# Substitutions in a minibinder against an ATPase

A lone tyrosine is the only aromatic residue in this ATPase site, a patch of helices and loops rich in lysines and polar side chains. The binder is a helical miniprotein of 66 residues.

Target sequence, possibly one domain of the ATPase: MQFKELNELFSEDRLKAYASDDEHRANLLLIGELAPKLGIIEIITRNKTAQILGDMDSVFISRQTFGYWCRVIDQNKIHNDLLDLRGLNLSKYSKFNRQSKSTMLNYKKVKICYSLLLTIRNRALHWENLYKLNTDGTPRISTNLDGIVVGVDPESLKLFIDDILCCFNEDLKGYLE

Starting binder: MNLPKETYKELEKLFDIYEKFKAKGDTRQAREEATDIKELLEMNGVPYSDDEEQFERDIRELLASQ

Co-folded model of the target and the binder:
């Protein structure tokens, strides 16, 4: 397939956002790998949040976006009931994560991870460039909680999502295999 | 043993929120804050009571000692 045909099909502006046609292809394949795992996390999050809070209509539950559930988690502070991340080291997802190995309360880890998951999910659903970094080389997928910046480098995206799946249940990492 | 200054600040914040929800009768939110407080104490090797009133007295005493 010639470059002219690719520019006509995908647009020049889209293709210029990538280092190469190989990276654009790798991005599509990466999204395809992450999307079902993100779907599992969203389904579990929806079901556990509704179970924890109670009194929720099943039709209403099924119609809400992942962003809605992230807001409900924060507004009702159900983080500890939802997901135990105490054993998770957030510094491993980017060399730019300068947090001390000192303790971070579980609810803060869950808040950070859901902010990151929401960002990843939204970019994946829009087929955006997951390899893109900030101009200073820091990860573009990042969040800031009370001055604590946590990012996920592109090469760590699969590890991050697999780690979240494992924190729900070790067997979920292999559910799709 | 004395806690780091940042830990005392976090404990005070969590306990203020705990007391607010308890005063409102919001048992679920109060329990959630107590869980965070207990985790913070455990991280710092500080024991805590299973008795709610003793737990509260111990936290007040600890904060007063900073």
């Amino acid at each position: 397939m010639q470059f002219k045909e690719l520019n006509e099909l995908f647009s020049e502006d889209r293709l210029k956002a990538y280092a190469s046609d190989d990276e654009h292809r790798a991005n599509l394949l990466l999204i395809g790998e992450l999307a079902p795992k993100l779907g599992i996390i969203e389904i579990i999050t929806r079901n556990k949040t509704a179970q924890i809070l109670g009194d929720m209509d099943s039709v209403f539950i099924s119609r809400q976006t992942f962003g809605y559930w992230c807001r409900v988690i924060d507004q009702n502070k159900i983080h500890n009931d939802l997901l135990d991340l105490r054993g998770l080291n957030l510094s491993k997802y980017s060399k730019f994560n300068r947090q001390s190995k000192s303790t971070m309360l579980n609810y803060k880890k869950v808040k950070i991870c859901y902010s990151l998951l929401l960002t990843i999910r939204n970019r994946a659903l829009h087929w955006e460039n997951l390899y893109k970094l900030n101009t200073d080389g820091t990860p573009r997928i990042s969040t800031n909680l009370d001055g604590i910046v946590v990012g996920v480098d592109p090469e760590s995206l699969k590890l991050f999502i697999d780690d979240i799946l494992c924190c729900f249940n070790e067997d979920l990492k292999g559910y799709l295999e | 043993m004395n806690l780091p200054k940042e830990t005392y600040k976090e404990l005070e914040k969590l306990f203020d929120i705990y007391e607010k929800f308890k005063a409102k009768g919001d048992t679920r939110q109060a329990r959630e804050e107590a869980t965070d407080i207990k985790e913070l104490l455990e991280m710092n090797g500080v024991p805590y009571s299973d008795d709610e009133e003793q737990f509260e007295r111990d936290i007040r005493e600890l904060l007063a000692s900073q």

All structures and binding outcomes here are computed, and none comes from an experiment. Each mutant is compared with the template, meaning the best design so far. Substitutions are always in the binder.

## Glu39Asp

Glu39, on helix 2, forms a salt bridge with target Arg86, hydrogen-bonds to the Asn106 backbone and lies against Leu105. The mutant is predicted to bind worse and has no reliable pose. Aspartate keeps the charge but may be too short to reach both polar partners.

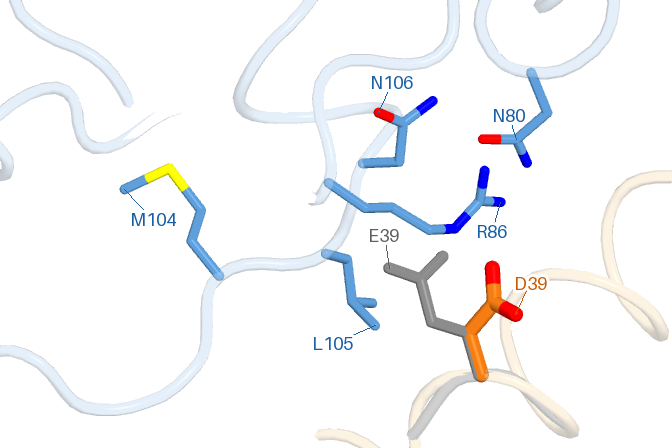
Glu39Asp overlaid on the template pose, with the old side chain gray, the new one orange, and target residues including Arg86, Leu105 and Asn106 blue. The close-ups each come from a single predicted structure, whose polar contacts are dashed; the text goes by what most predictions agree on, which may be fewer bonds.

## Glu6Asp and Thr7Val

Neither helix 1 residue touches the target consistently. Together, the substitutions are predicted to improve binding greatly, and this mutant becomes the template.

Asp6 now rests on target Thr103 and Val7 on Ser102. Binder Leu40 also gains Thr103, Met43 gains Ser102, and Asn44 hydrogen-bonds to the Ser102 backbone, while Glu32 loses target Lys77 and Asn80. A closer fit around the Ser102 loop may explain the gain, though neither substitution can be credited alone.

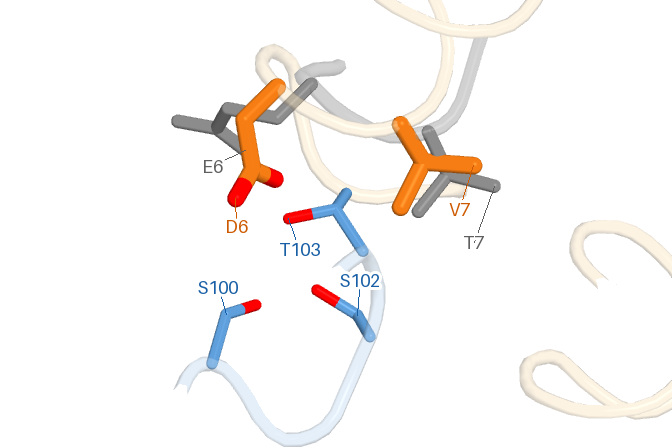
Glu6Asp and Thr7Val beside target Ser100, Ser102 and Thr103.

## Asp36Arg

Asp36, on helix 2, pairs with target Lys77, hydrogen-bonds to Asn80 and contacts Tyr107. Arginine is predicted to be very damaging, and no dependable pose emerges. A bulky positive side chain probably suits neither the space nor the neighboring lysine.

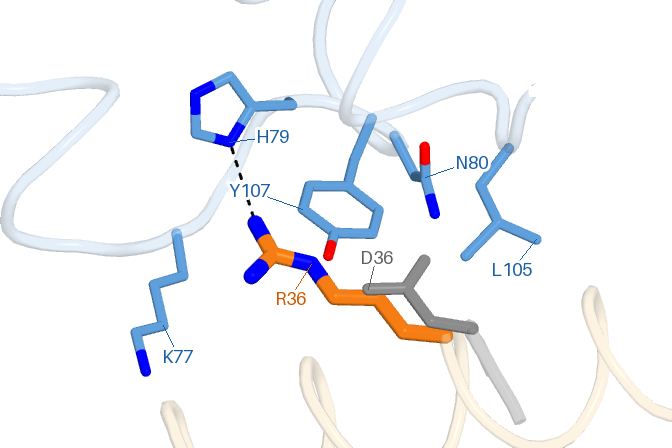
Asp36Arg near target Lys77, Asn80 and Tyr107.

## Thr35Ser and Met43His

On helix 2, Thr35 grazes target Asn80, while Met43 lies over Ser102 and Thr103. The pair is predicted to impair binding severely, leaving the pose uncertain. A rigid, polar histidine may fit the loop less well than flexible methionine, but Thr35Ser could contribute.

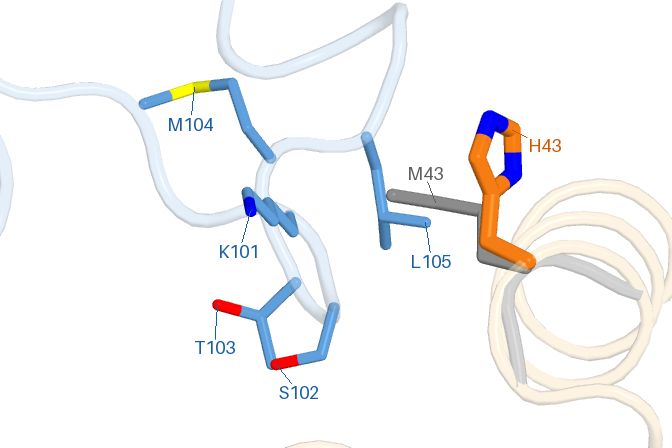
Met43His overlaid on the template pose by target Ser102, Thr103 and Met104.

## Asp6Asn and Glu39Val

Asp6 contacts target Thr103, and Glu39 engages Arg86, Leu105 and Asn106. This mutant is predicted to bind far worse. It docks differently, with Val39 on target Leu118, Thr119 and Asn122, and Asn6 brushing Asn144 and Asp146. Losing the Arg86 salt bridge plausibly helps dislodge it, although both substitutions remove a negative charge.

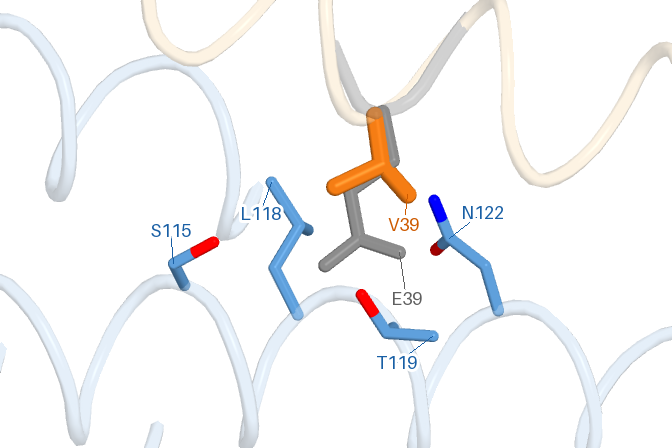
Glu39Val near target Leu118, Thr119 and Asn122, with the template overlaid on the new pose.

## Glu10Gln

From helix 1, Glu10 hydrogen-bonds to target Tyr107 and forms a salt bridge with Lys108. Glutamine is predicted to bind much worse, with no convincing placement. Because it is nearly the same size but neutral, the charge appears to matter.

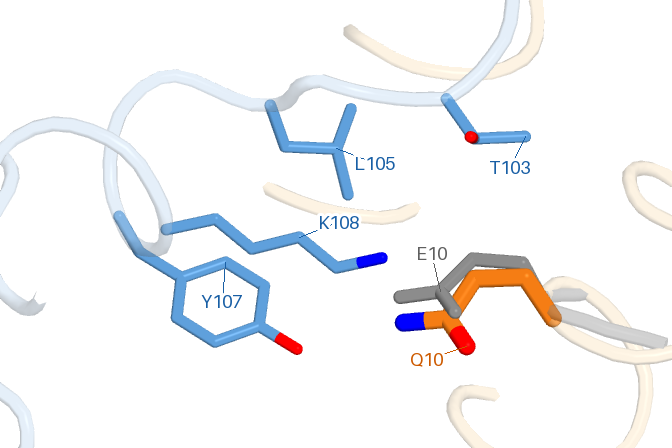
Glu10Gln overlaid on the template pose by target Tyr107 and Lys108.

## Glu32Leu

Glu32, on helix 2, sits near the like charge of target Asp81. Leucine is predicted to impair binding, though with some doubt, and the template stays. Leu32 removes the apparent repulsion and contacts target Lys77, so the contacts do not explain the probable loss.

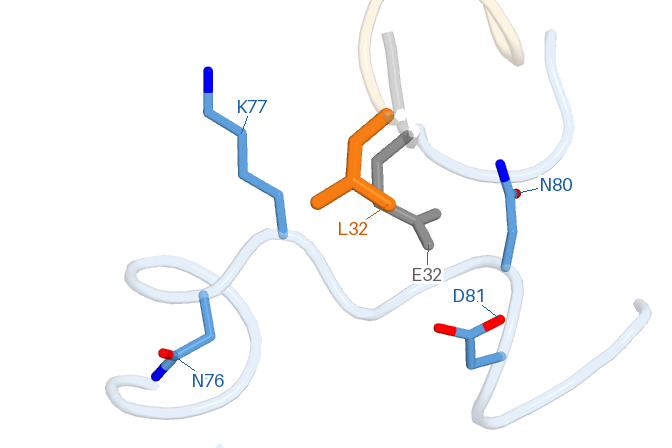
Glu32Leu near target Lys77, Asn80 and Asp81.

## Lys13Ile and Arg28Ile

Lys13, on helix 1, pairs with target Asp146, and Arg28, on helix 2, hydrogen-bonds to the Asn76 backbone. The combination is predicted to be highly damaging, and its pose is unresolved. An isoleucine side chain can make neither interaction, so either loss could be responsible.

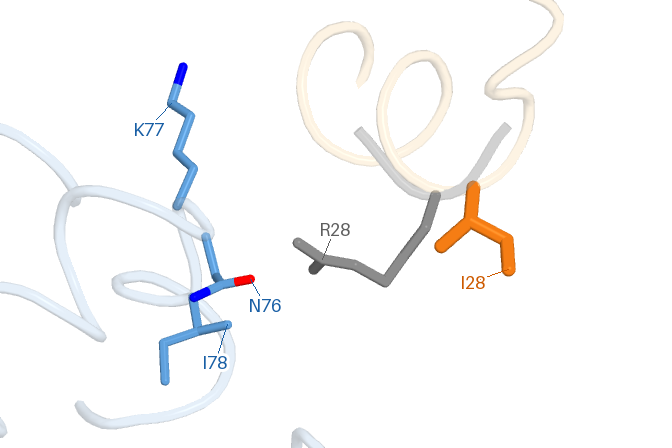
Arg28Ile overlaid on the template pose by target Asn76, Lys77 and Ile78.

## Glu10Asp

This substitution shortens the side chain that meets target Tyr107 and Lys108. The mutant is predicted to bind far worse, without a trustworthy pose. Read alongside Glu10Gln, it suggests that the position needs both charge and reach.

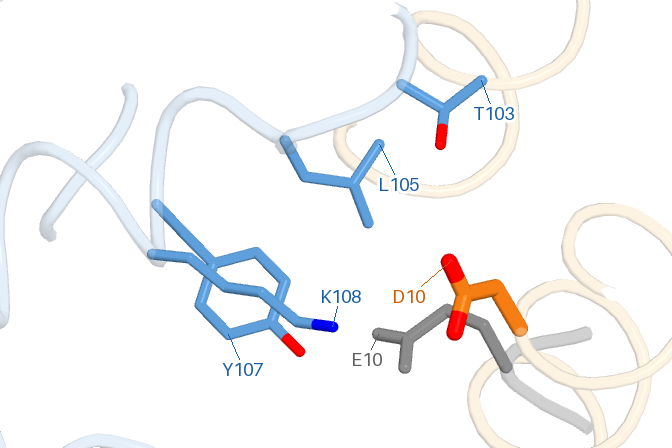
Glu10Asp near target Tyr107 and Lys108.

## Asp6Ser

Asp6 rests against target Thr103. Serine is predicted to impair binding sharply, and the binder finds no clear position. That modest contact hardly explains so large an effect. Negative charge may matter, since the Asn6 mutant also lacks it.

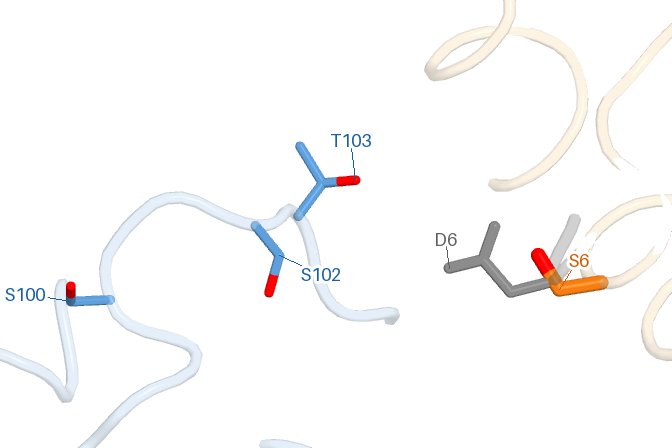
Asp6Ser beside target Ser100, Ser102 and Thr103.

## Glu33Val and Asn44Glu

On helix 2, Glu33 lies against target Lys77 in a salt bridge, and Asn44 hydrogen-bonds to the Ser102 backbone. Changing both is predicted to be severely damaging, with no reliable pose. Valine cannot pair with lysine, and glutamate lacks asparagine's hydrogen-bond donor, so both may contribute.

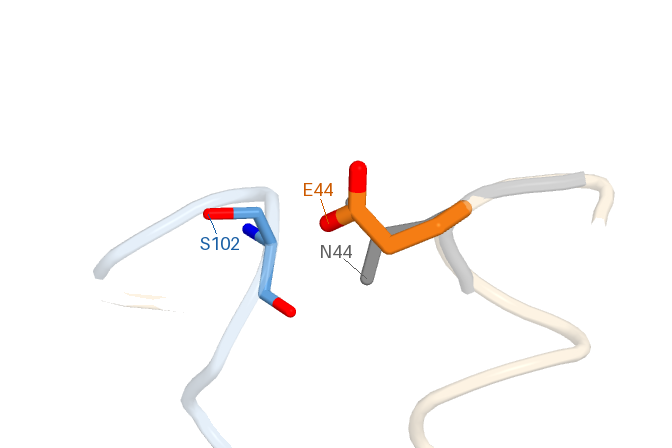
Asn44Glu overlaid on the template pose by target Ser102.

## Lys13Met

Here the lysine paired with target Asp146 is replaced on its own. The mutant is predicted to bind much worse, and its placement is uncertain. Methionine is similarly long and flexible but uncharged, which points to the salt bridge.

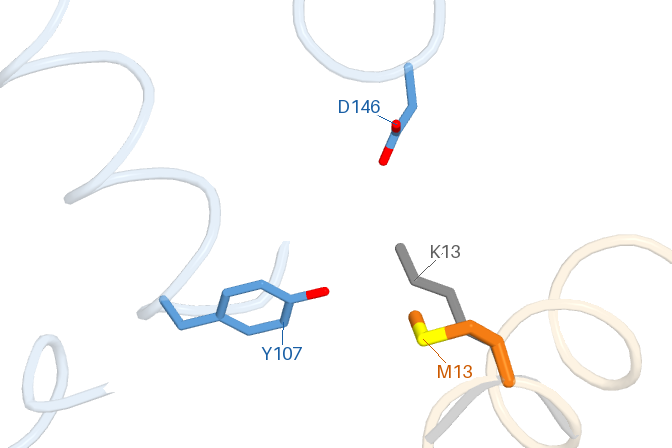
Lys13Met overlaid on the template pose by target Tyr107 and Asp146.

## Lys13Asn and Glu39Tyr

Lys13 pairs with target Asp146, and Glu39 with Arg86. These substitutions are predicted to impair binding heavily, giving no credible pose. Neither replacement can form a salt bridge, a likely cause given the single mutants at both positions.

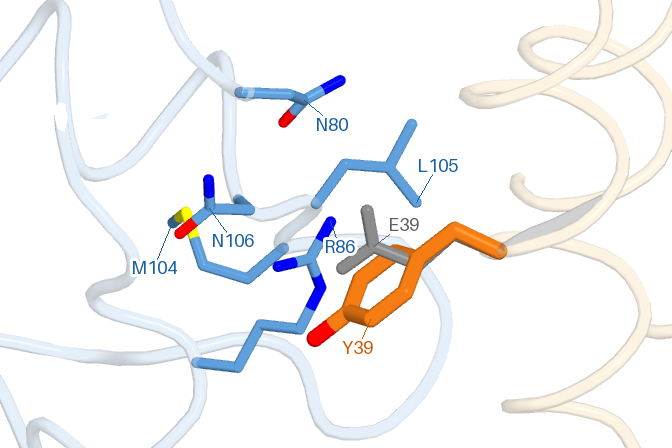
Glu39Tyr overlaid on the template pose by target Arg86, Leu105 and Asn106.

## Asn44Ser

Asn44 makes a hydrogen bond to the backbone of target Ser102. With serine, the binder is predicted to bind worse. Ser44 has no lasting contact, probably because it is too short. Binder Asp6 also leaves target Thr103, while Gln29 gains Asn76.

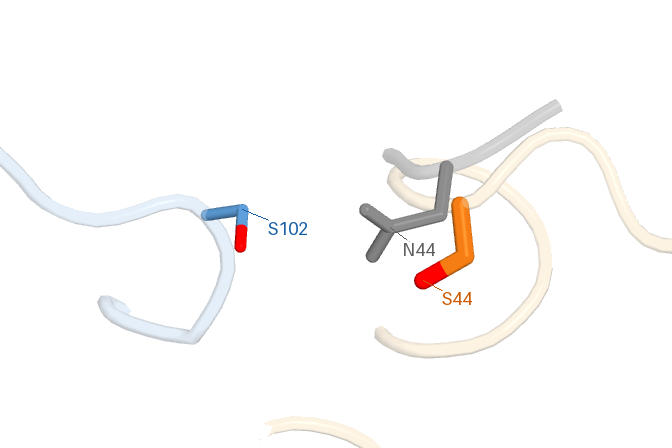
Asn44Ser beside target Ser102.

## Gln29Lys

Gln29, on helix 2, hydrogen-bonds to the backbone of target Gln75. Lysine is predicted to be advantageous, and this mutant becomes the template.

Lys29 keeps the bond and also lies against target Asn76. Binder Phe21 gains contact with Lys77, while Asp36 loses its salt bridge to that lysine. The longer side chain may help by adding packing while still donating a hydrogen bond.

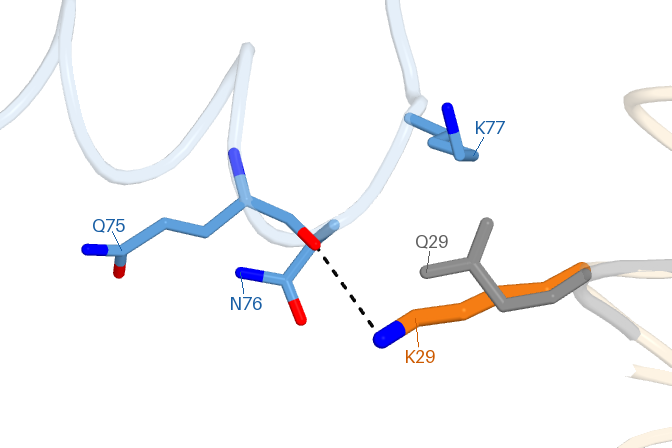
Gln29Lys near target Gln75, Asn76 and Lys77.

## Lys24Ala

Lys24, on helix 1, has no persistent target contact. Alanine is predicted to be tolerated, with binding essentially unchanged, so the template stays. Ala24 makes no steady contact either, consistent with a position outside the interface.

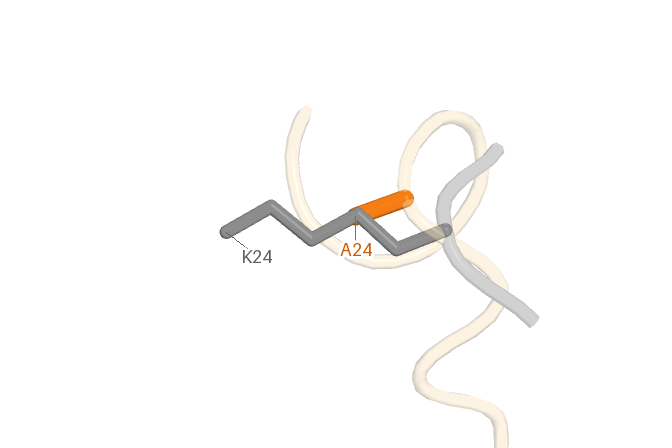
Lys24Ala, with no target residue close enough to draw.

## Asn44Gln and Glu61Ala

Asn44 touches target Ser102 and bonds to its backbone, whereas Glu61, on helix 3, has no regular partner. The pair is predicted to impair binding. Gln44 still hydrogen-bonds to Ser102, and Ala61 remains out of contact. Binder Met43 loses target Thr103 and Met104, while Glu10 gains Thr103. The longer amide may disturb the fit along the loop.

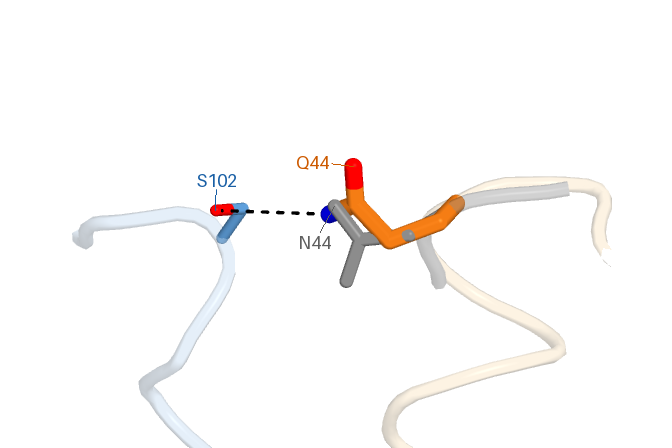
Asn44Gln, from the mutant with Glu61Ala, beside target Ser102.

## Lys5Pro and Asn44Gln

Lys5, on helix 1, makes no sustained contact, and Asn44 meets target Ser102 as before. This mutant is predicted to bind worse. Pro5 stays out of contact, and the changes at Gln44, Met43 and Glu10 repeat those of the previous mutant. That implicates the shared Asn44Gln, though it is never tested alone.

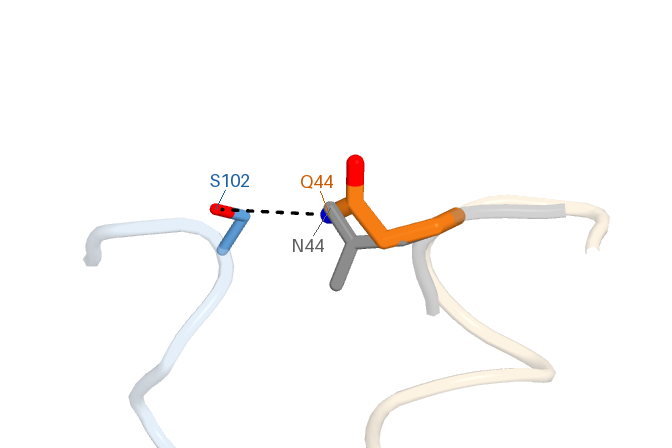
Asn44Gln, from the mutant with Lys5Pro, beside target Ser102.

## What this target wants from a binder

The best design carries Glu6Asp, Thr7Val and Gln29Lys. It has a confidently modelled interface and is predicted to bind far better than the starting binder.

Final sequence: MNLPKDVYKELEKLFDIYEKFKAKGDTRKAREEATDIKELLEMNGVPYSDDEEQFERDIRELLASQ

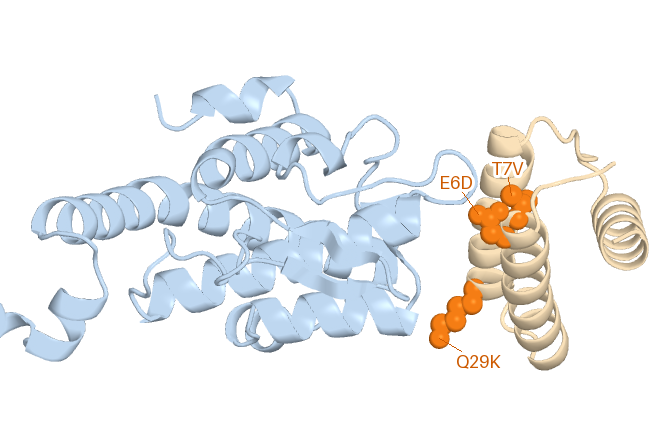
The final complex, with the target pale blue, the binder pale orange and the substituted side chains as orange spheres.

The predictions favor complementary charges with the right reach: binder Glu10 for target Lys108 and Tyr107, Lys13 for Asp146, and Glu39 for Arg86 and the Asn106 backbone. They also favor a small acid at 36 over arginine, beside target Asn80 and Tyr107.

Along the target loop from Ser102 to Leu105, binder Leu40 and Met43 supply nonpolar packing, and asparagine looks the right length at 44. Asp6 and Val7 are favored as a pair, although neither keeps a steady contact in the final model.

Around target Gln75 to Lys77, binder Lys29 and Arg28 donate hydrogen bonds to the backbone, while Phe21 and Glu33 meet the lysine. Of these four positions, only 29 is tested alone.

The predictions argue against shortening Glu10 or Glu39, neutralizing Glu10 or Lys13, putting serine at 6, or resizing Asn44. Even replacing Glu32 with leucine to relieve its apparent repulsion is probably unhelpful.